Mutating a minibinder against a Hyphomicrobiales host attachment protein

The target is a host attachment protein from Hyphomicrobiales, possibly a single domain of it: MKPTRTWVLIADGARARILENDGPNHGLTAIEGLEFEGDHSATHDLVPDREGRSFSSHGHGRSAIDARSDPHRDLKAKFADRLADVLAQRLEQKSYDRLIIVASPVTLGDLRTAISAQVRALVVGEVAQDLTKIPNDEVAGHLKNVLIA

The starting design is a 71-residue minibinder: GESIAELAEKKLKKYGLTLKEFLEIVKKEDPYEYKEIMENNAGNPDLSEEEKFAKDVYYDSDFVDDVLALQ

Here is the predicted structure of the unmutated complex.
């Protein structure tokens, strides 16, 4: 009789961590080895101020406002793909039973696209907030609507 | 208890700044980081602009110093 393991992914476009709840009122604990950082270049390295493109590299590929004004958009999407791969691998290892995704709005959208159908089936809550800077012992207070303490 | 915005104001007071004044410095000196923080907190529409920054001011020990170093 193993307790139900709920994983809580806390992410934005640059960093993430996974916490575990193993039952009501047991709180959230960090899982060793499940802290991640994206590949994050300095903004000036991604903004075209070198020869090759003059003005328009921001926002010309698609009409999305976010793509136009965010030079790191591709790196953020790739980071979400990496997180989705981790979730799929750990599900194959049967490491968790339920998943709550807590992420900044852009990363939440990217994760929704990237996660497998099998991982998606275990998602029991989504919170569109960037809690990556909140200390672990304060996270549960932000999740009262999705996780029974 | 104090709100996170009140705690952020207290931290900034040692620099001689209000949260509003610091936010204007962020807009000017690091517009990418300003935009990131606004976007990352867009899922909570009840937060004022200043409140959206309060977490970063209070919890990120380097944020204020890093921004002011850009001036």
């Amino acid at each position: 009789m193993k307790p139900t393991r709920t994983w809580v992914l806390i992410a934005d476009g640059a960093r993430a961590r996974i916490l575990e709840n193993d039952g009501p009122n047991h709180g959230l604990t960090a899982i060793e080895g499940l802290e991640f950082e994206g590949d994050h270049s300095a903004t000036h390295d991604l903004v075209p101020d070198r020869e090759g493109r003059s003005f328009s590299s921001h926002g010309h590929g698609r009409s999305a406002i976010d793509a136009r004004s965010d030079p790191h958009r591709d790196l953020k999407a790739k980071f979400a793909d990496r997180l989705a791969d981790v979730l799929a691998q750990r599900l194959e290892q049967k490491s968790y039973d339920r998943l709550i995704i807590v992420a900044s709005p852009v990363t939440l959208g990217d994760l929704r696209t990237a996660i497998s159908a099998q991982v998606r089936a275990l998602v029991v809550g989504e919170v569109a907030q960037d809690l990556t800077k909140i200390p672990n012992d304060e996270v549960a207070g932000h999740l009262k609507n999705v996780l029974i303490a | 208890g104090e709100s996170i915005a009140e705690l952020a104001e207290k931290k900034l007071k040692k620099y001689g700044l209000t949260l509003k004044e610091f936010l204007e410095i962020v807009k000017k000196e690091d517009p990418y980081e300003y935009k990131e923080i606004m976007e990352n907190n867009a899922g909570n529409p009840d937060l004022s602009e200043e409140e959206k920054f309060a977490k970063d001011v209070y919890y990120d020990s380097d944020f204020v110093d890093d921004v002011l170093a850009l001036q």

Every structure and every change in binding described here is a computed prediction, not a measurement.

Round 1. The binder takes phenylalanine in place of both Lys35 and Asn44, which is predicted to stabilize the complex greatly. The starting design has no reliable placement on the target, but now Phe35, in helix 3, lies against the target's Ile65, Asp66, Ala67 and Asp70, while Phe44, in a loop, meets target Gln129. The rings probably supply broad surfaces to bury, though their contributions cannot be separated. This design becomes the parent.

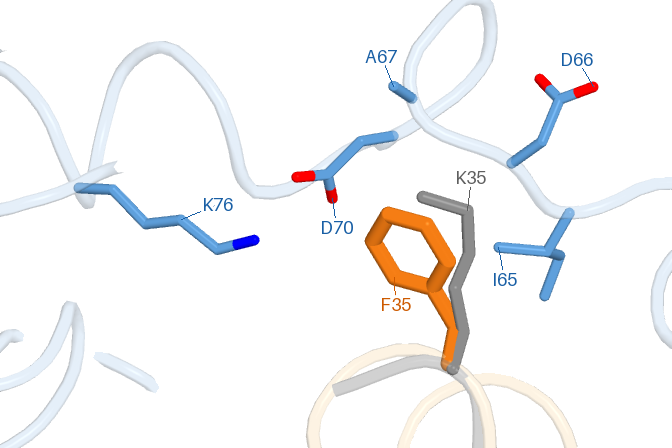
Phenylalanine (orange) in place of Lys35 (gray) near target Ile65, Asp66, Ala67 and Asp70 (blue), with the old binder overlaid on the new pose. Throughout, dashed lines are the polar contacts of just the one model drawn; the text goes by what most predictions agree on, which may be fewer bonds.

Round 2. Methionine in place of Pro31, with glutamine in place of Asp56, gives a far poorer predicted binder. In the parent, Pro31 of helix 3 rests on target Arg62 and Ile65, and Asp56 of helix 4 forms a salt bridge with target Lys133. The variant has no dependable pose, perhaps because it loses proline's rigidity, the charge pair, or both.

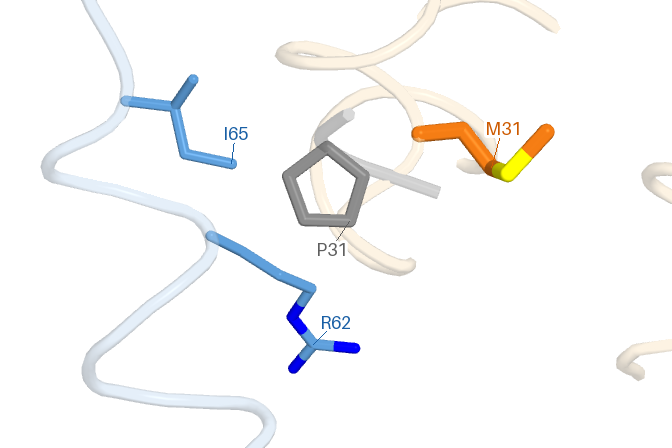
Methionine in place of Pro31, overlaid on the parent's pose near target Arg62 and Ile65.

Round 3. Lysine in place of Phe35 and aspartate in place of Ser61 are computed to be strongly unfavorable. Lys35 keeps none of the ring's contacts, and loop position 61 has no lasting contact in either form. The binder shifts, and its Tyr32 leaves target Ile65 and Pro71, suggesting that Phe35 helps seat its neighbor.

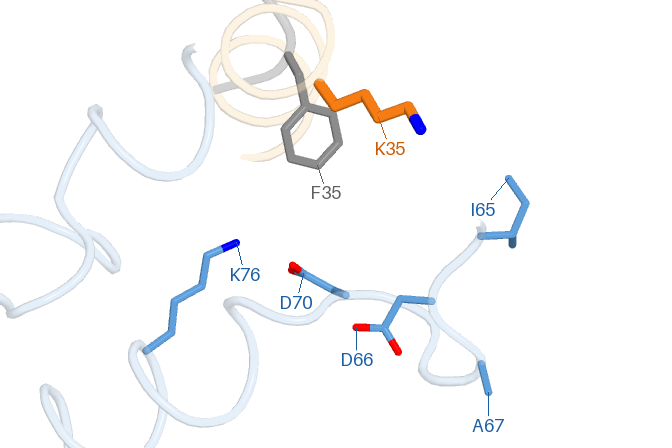
Lysine in place of Phe35, beside target Ile65, Asp66, Ala67 and Asp70.

Round 4. Tryptophan in place of Pro31 and glutamate in place of Phe44 are predicted to destabilize the complex severely. The old residues touch separate patches, Pro31 at target Arg62 and Ile65 and Phe44 at target Gln129. With bulk added at one and charge at the other, the binder can no longer be placed reliably.

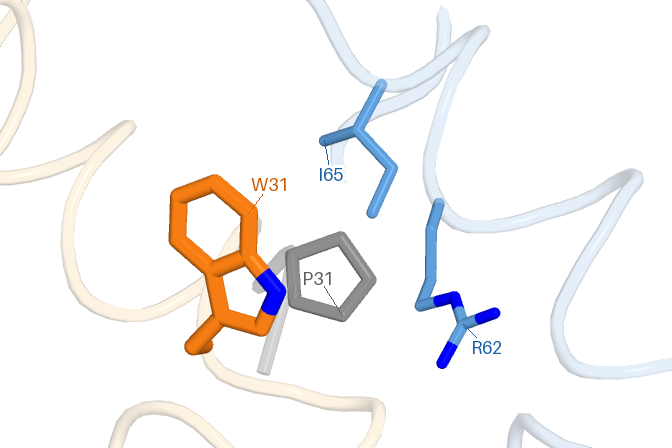
Tryptophan in place of Pro31, overlaid on the parent's pose near target Arg62 and Ile65.

Round 5. With tryptophan in place of Glu39 and threonine in place of Phe44, the design is a much poorer predicted binder. Glu39, in helix 3, sits near the like charge of target Asp70, but also pairs with target Lys76 and touches Val106. No convincing pose remains, so any relief from repulsion seems outweighed by losing that salt bridge, the Phe44 ring, or both.

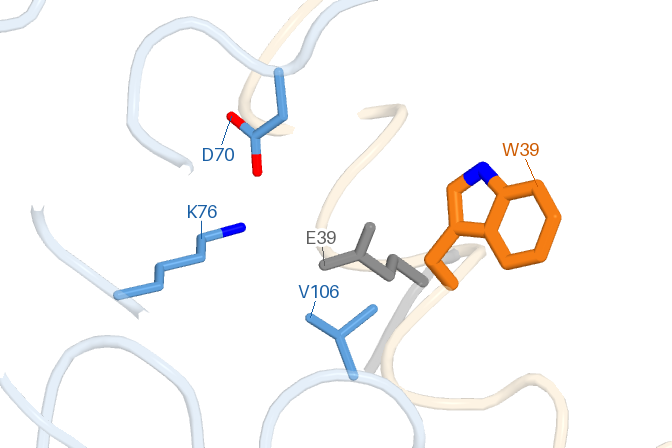
Tryptophan in place of Glu39, with target Asp70, Lys76 and Val106.

Round 6. Leucine in place of Lys55 and aspartate in place of Ser61 yield a better predicted binder. Lys55, in helix 4, grazes target Asp130 and Ile134, whereas leucine just brushes target Lys133; position 61 still has no steady partner. The binder shifts, giving up a salt bridge between its Asp60 and target Lys133, while its Tyr32 gains contact with target Asp70 and His72 and a hydrogen bond to Asp70. The benefit may therefore be indirect. Both mutations pass into the new parent.

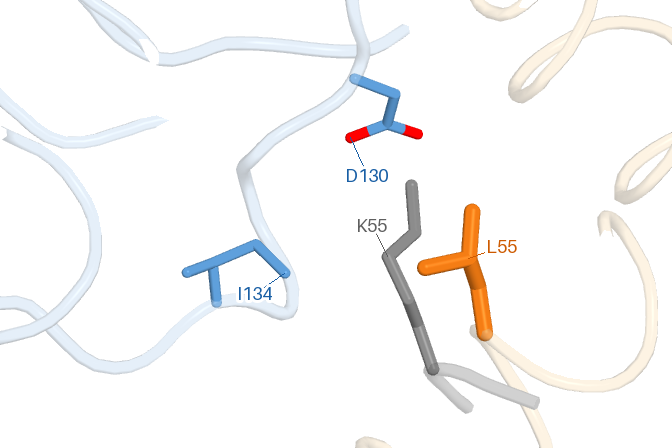
Leucine in place of Lys55, with target Asp130 and Ile134.

Round 7. Isoleucine in place of Ala42, together with threonine in place of Phe44, is computed to be highly unfavorable. In the parent's loop, Ala42 skims target Pro105 and Phe44 leans on target Gln129. The variant finds no clear pose; isoleucine may crowd the loop, and threonine offers much less surface than a ring.

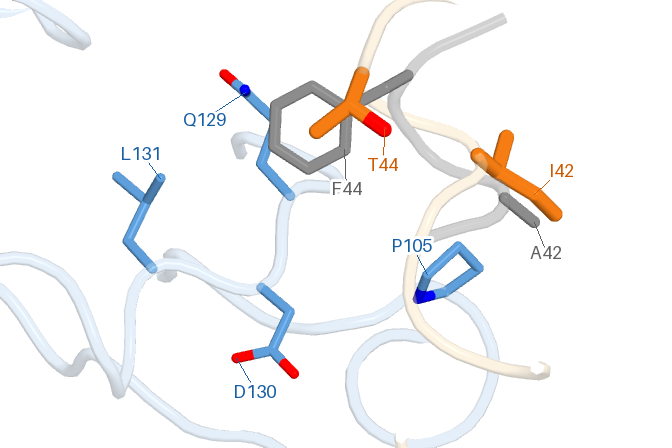
Threonine in place of Phe44 and isoleucine in place of Ala42, near target Pro105 and Gln129.

Round 8. Isoleucine in place of Pro31 and methionine in place of Leu55 make a far poorer predicted binder. Pro31 and Leu55 make only glancing contact, with target Ile65 and Lys133 respectively, so the contacts do not explain why the variant lacks a reliable pose.

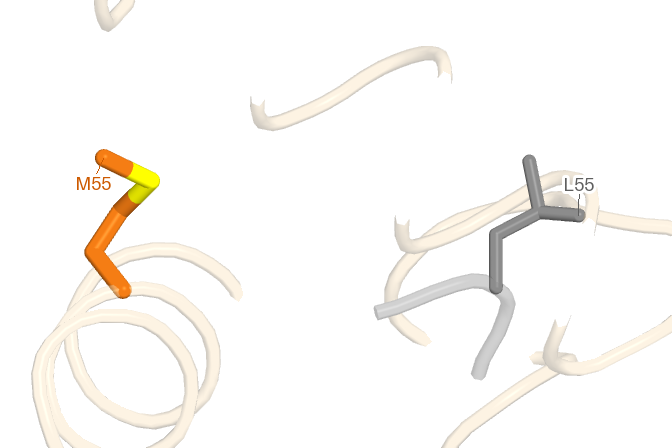
Methionine in place of Leu55, overlaid on the parent's pose, with no target residue near enough to draw.

Round 9. Aspartate in place of Asn40 and tyrosine in place of Asp56 are predicted to destabilize the complex greatly. Asn40, in helix 3, lies against target Ser104 and hydrogen-bonds to target Asp130, while Asp56 pairs with target Lys133. The pose becomes uncertain, plausibly because one mutation sets an acid against an acid and the other removes a salt bridge.

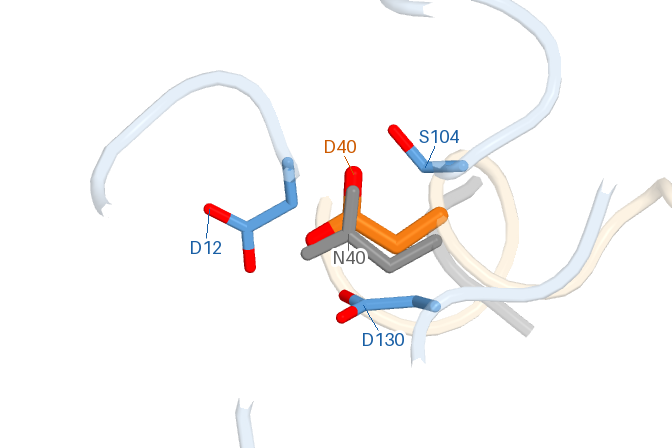
Aspartate in place of Asn40, overlaid on the parent's pose near target Asp12, Ser104 and Asp130.

Round 10. The binder receives lysine in place of Tyr32 and asparagine in place of Phe44, a pair computed to be very unfavorable. Tyr32, in helix 3, nestles among the target's Ile65, Asp70, Pro71 and His72, hydrogen-bonding to Asp70 and His72. A flexible lysine is unlikely to reproduce that fit, and with the ring at target Gln129 also gone, no trustworthy pose emerges.

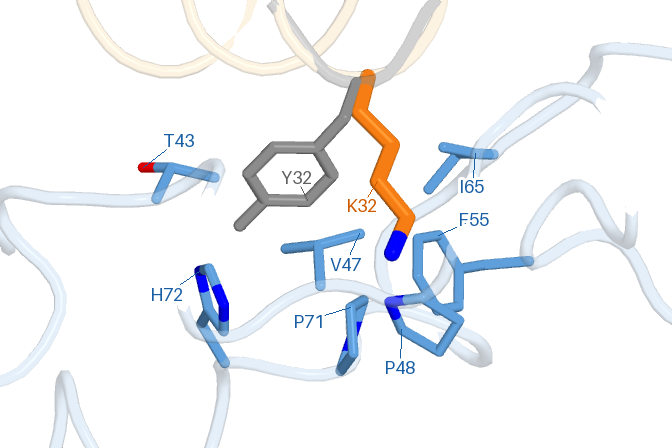
Lysine in place of Tyr32, overlaid on the parent's pose near target Ile65, Pro71 and His72.

Round 11. Tyrosine in place of Leu55 and aspartate in place of Tyr59 produce a much poorer predicted binder. Leu55 hardly reaches the target, but Tyr59, also in helix 4, lies along target Lys133, Ile134 and Pro135 and hydrogen-bonds to Glu138. Aspartate would shrink that surface and could repel Glu138, which may be why the variant has no settled placement.

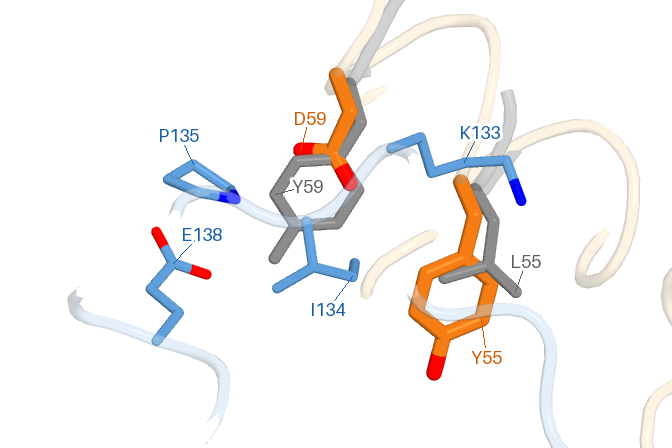
Aspartate in place of Tyr59 and tyrosine in place of Leu55, overlaid on the parent's pose near target Lys133, Ile134, Pro135 and Glu138.

Round 12. Threonine in place of Asn40, with histidine in place of Tyr59, is predicted to destabilize the complex sharply. The parent's hydrogen bonds to target Asp130 and Glu138 come from these positions, and the variant has no dependable pose. Both new side chains can hydrogen-bond, but they are shorter and may not reach.

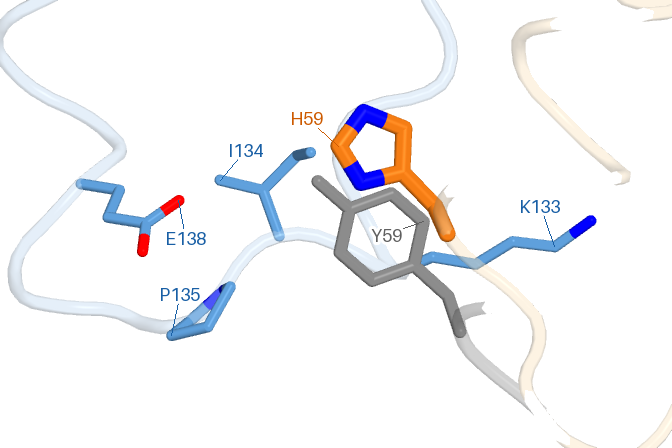
Histidine in place of Tyr59, with target Lys133, Ile134, Pro135 and Glu138.

Round 13. Aspartate in place of Gly43 and alanine in place of Leu70 are computed to be strongly unfavorable. Gly43, in a loop, passes close to target Pro105, Ala128 and Gln129, while Leu70, in helix 5, has no lasting target contact. The binder's placement becomes unclear: the loop may lack room for a side chain, or alanine may weaken the binder's own fold.

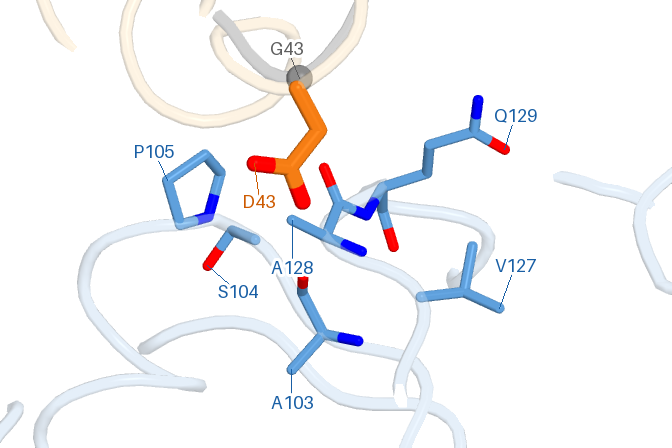
Aspartate in place of Gly43, overlaid on the parent's pose near target Pro105, Ala128 and Gln129.

Round 14. Glutamine in place of both Pro31 and Tyr32 gives a far poorer predicted binder. Pro31 only brushes target Ile65, whereas Tyr32 combines close packing with hydrogen bonds to target Asp70 and His72. No reliable pose survives, which suggests that a polar group alone cannot stand in for the ring, although losing proline may contribute.

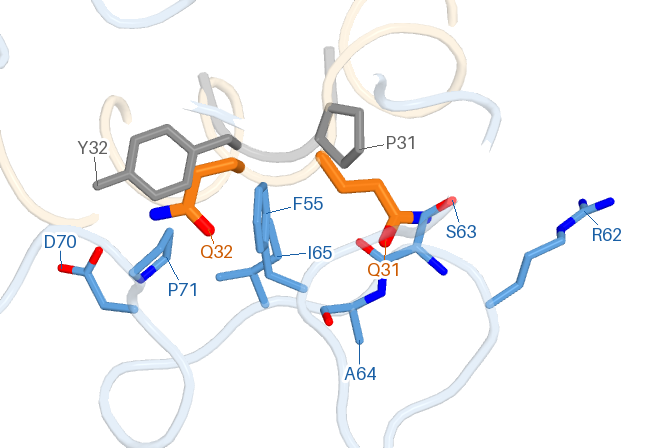
Glutamine in place of Tyr32 and Pro31, overlaid on the parent's pose near target Arg62, Ile65, Asp70 and Pro71.

Round 15. Valine in place of Ala5 and aspartate in place of Asn40 are predicted to destabilize the complex severely. Position 5, in helix 1, has no steady target contact either way. Asp40 still touches target Asp130 but loses the hydrogen bond, and its charge lies close to both Asp130 and target Asp12. Repulsion probably drives the accompanying shift, which takes binder Tyr32 off target Pro71 and binder Phe35 off target Asp66 and Ala67.

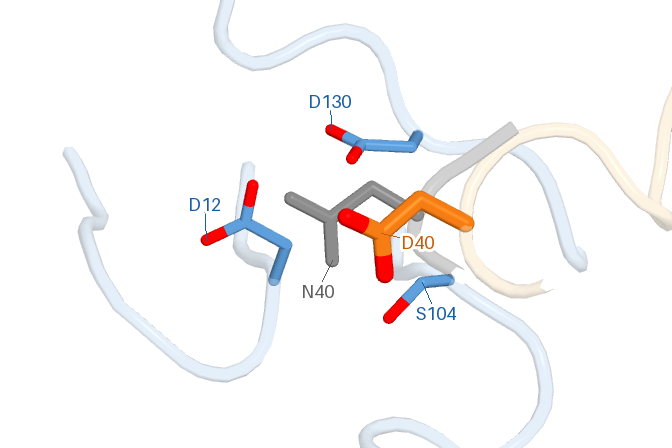
Aspartate in place of Asn40, with target Asp12, Ser104 and Asp130.

Round 16. Serine in place of Lys20, alongside methionine in place of Phe44, is computed to be highly unfavorable. Position 20, in helix 2, engages the target in neither form. Met44 still meets target Gln129, yet binder Asn41 loses its hydrogen bond to target Lys133, and binder Tyr32 no longer lies against target Asp70. A flat ring may hold the arrangement better than a flexible hydrophobic chain.

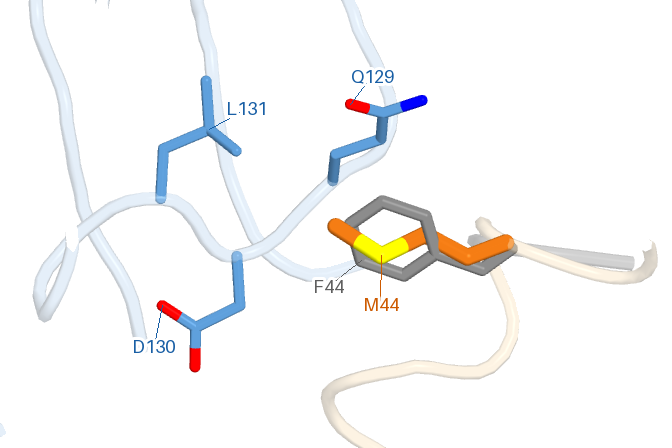
Methionine in place of Phe44, with target Gln129, Asp130 and Leu131.

Round 17. With tryptophan in place of Tyr59 and valine in place of Leu70, the design is a poorer predicted binder. Trp59 keeps target Lys133 and Ile134 and adds Leu131 and His142, but gives up Pro135 and the hydrogen bond to Glu138. Position 70 still makes no steady contact. The larger ring seems to replace only part of what tyrosine provides.

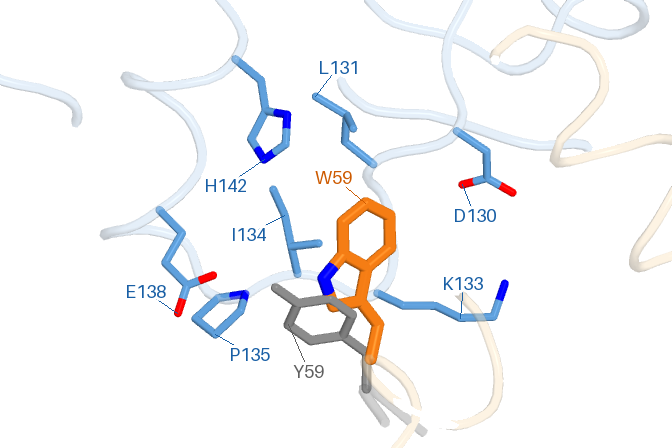
Tryptophan in place of Tyr59, among target Leu131, Lys133, Ile134, Pro135, Glu138 and His142.

Round 18. Histidine in place of Phe44 and tyrosine in place of Leu55 are predicted to destabilize the complex greatly. His44 stays against target Gln129, and Tyr55 trades leucine's faint contact with target Lys133 for a firmer one with Ile134. As in round 16, binder Asn41 loses its hydrogen bond to target Lys133, hinting that position 44 influences nearby geometry.

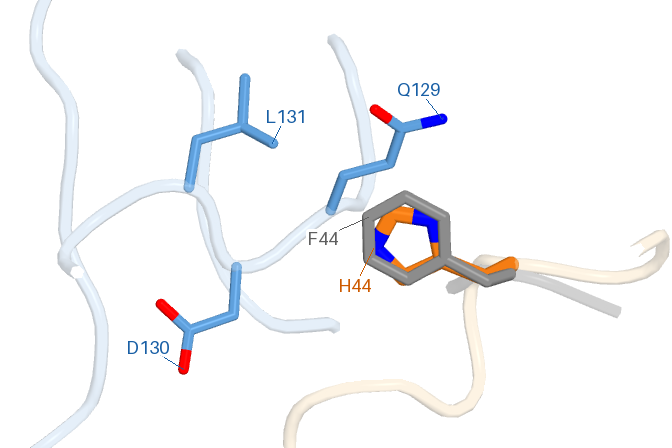
Histidine in place of Phe44, with target Gln129, Asp130 and Leu131.

Round 19. Tyrosine in place of Phe35 and aspartate in place of Glu36 are computed to be very unfavorable. Tyr35 keeps most of the old contacts and hydrogen-bonds to the backbone of target Ala67. Asp36, like the glutamate, pairs with target Lys76 while lying near Asp70. However, the binder shifts, and its Tyr32 loses its packing against target Asp70 and His72 and its hydrogen bond to Asp70. Even conservative mutations can apparently cost more elsewhere than they gain locally.

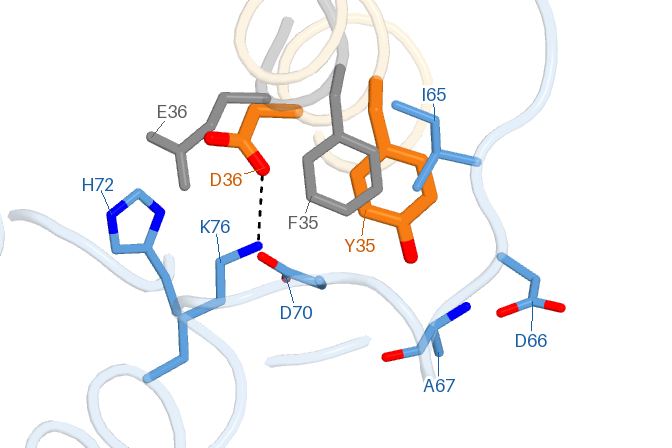
Tyrosine in place of Phe35 and aspartate in place of Glu36, near target Ile65, Ala67, Asp70 and Lys76.

The best design is the parent from round 6, a far better predicted binder than the start, carrying Phe35, Phe44, Leu55 and Asp61: GESIAELAEKKLKKYGLTLKEFLEIVKKEDPYEYFEIMENNAGFPDLSEEEKFALDVYYDDDFVDDVLALQ

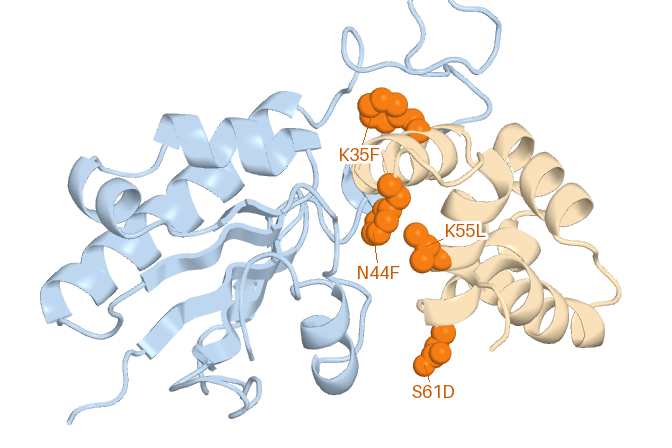
The final complex, with the target in pale blue, the binder in pale orange and side chains that differ from the start as orange spheres.

The predictions favor aromatic side chains on two regions of this target. Binder Tyr32 and Phe35 cover target loop residues between Ile65 and His72, while binder Phe44 and Tyr59 meet the stretch from Gln129 to Glu138. Tyrosine suits positions 32 and 59, where it also hydrogen-bonds, and phenylalanine suits 35 and 44. Around the rings, the favored binder has neutral amides, Asn40 and Asn41, for target Asp130 and Lys133. It also offers acids to the target's lysines: Glu36 and Glu39 to Lys76, and Asp56 to Lys133.

The predictions argue against an acid at binder position 40 or 59, where the target is already acidic, against replacing Pro31 or Gly43, and against mutations that unseat Tyr32. They favor Leu55 and Asp61 together, despite little direct contact. Because every round changes two residues, each preference at a single position remains an inference.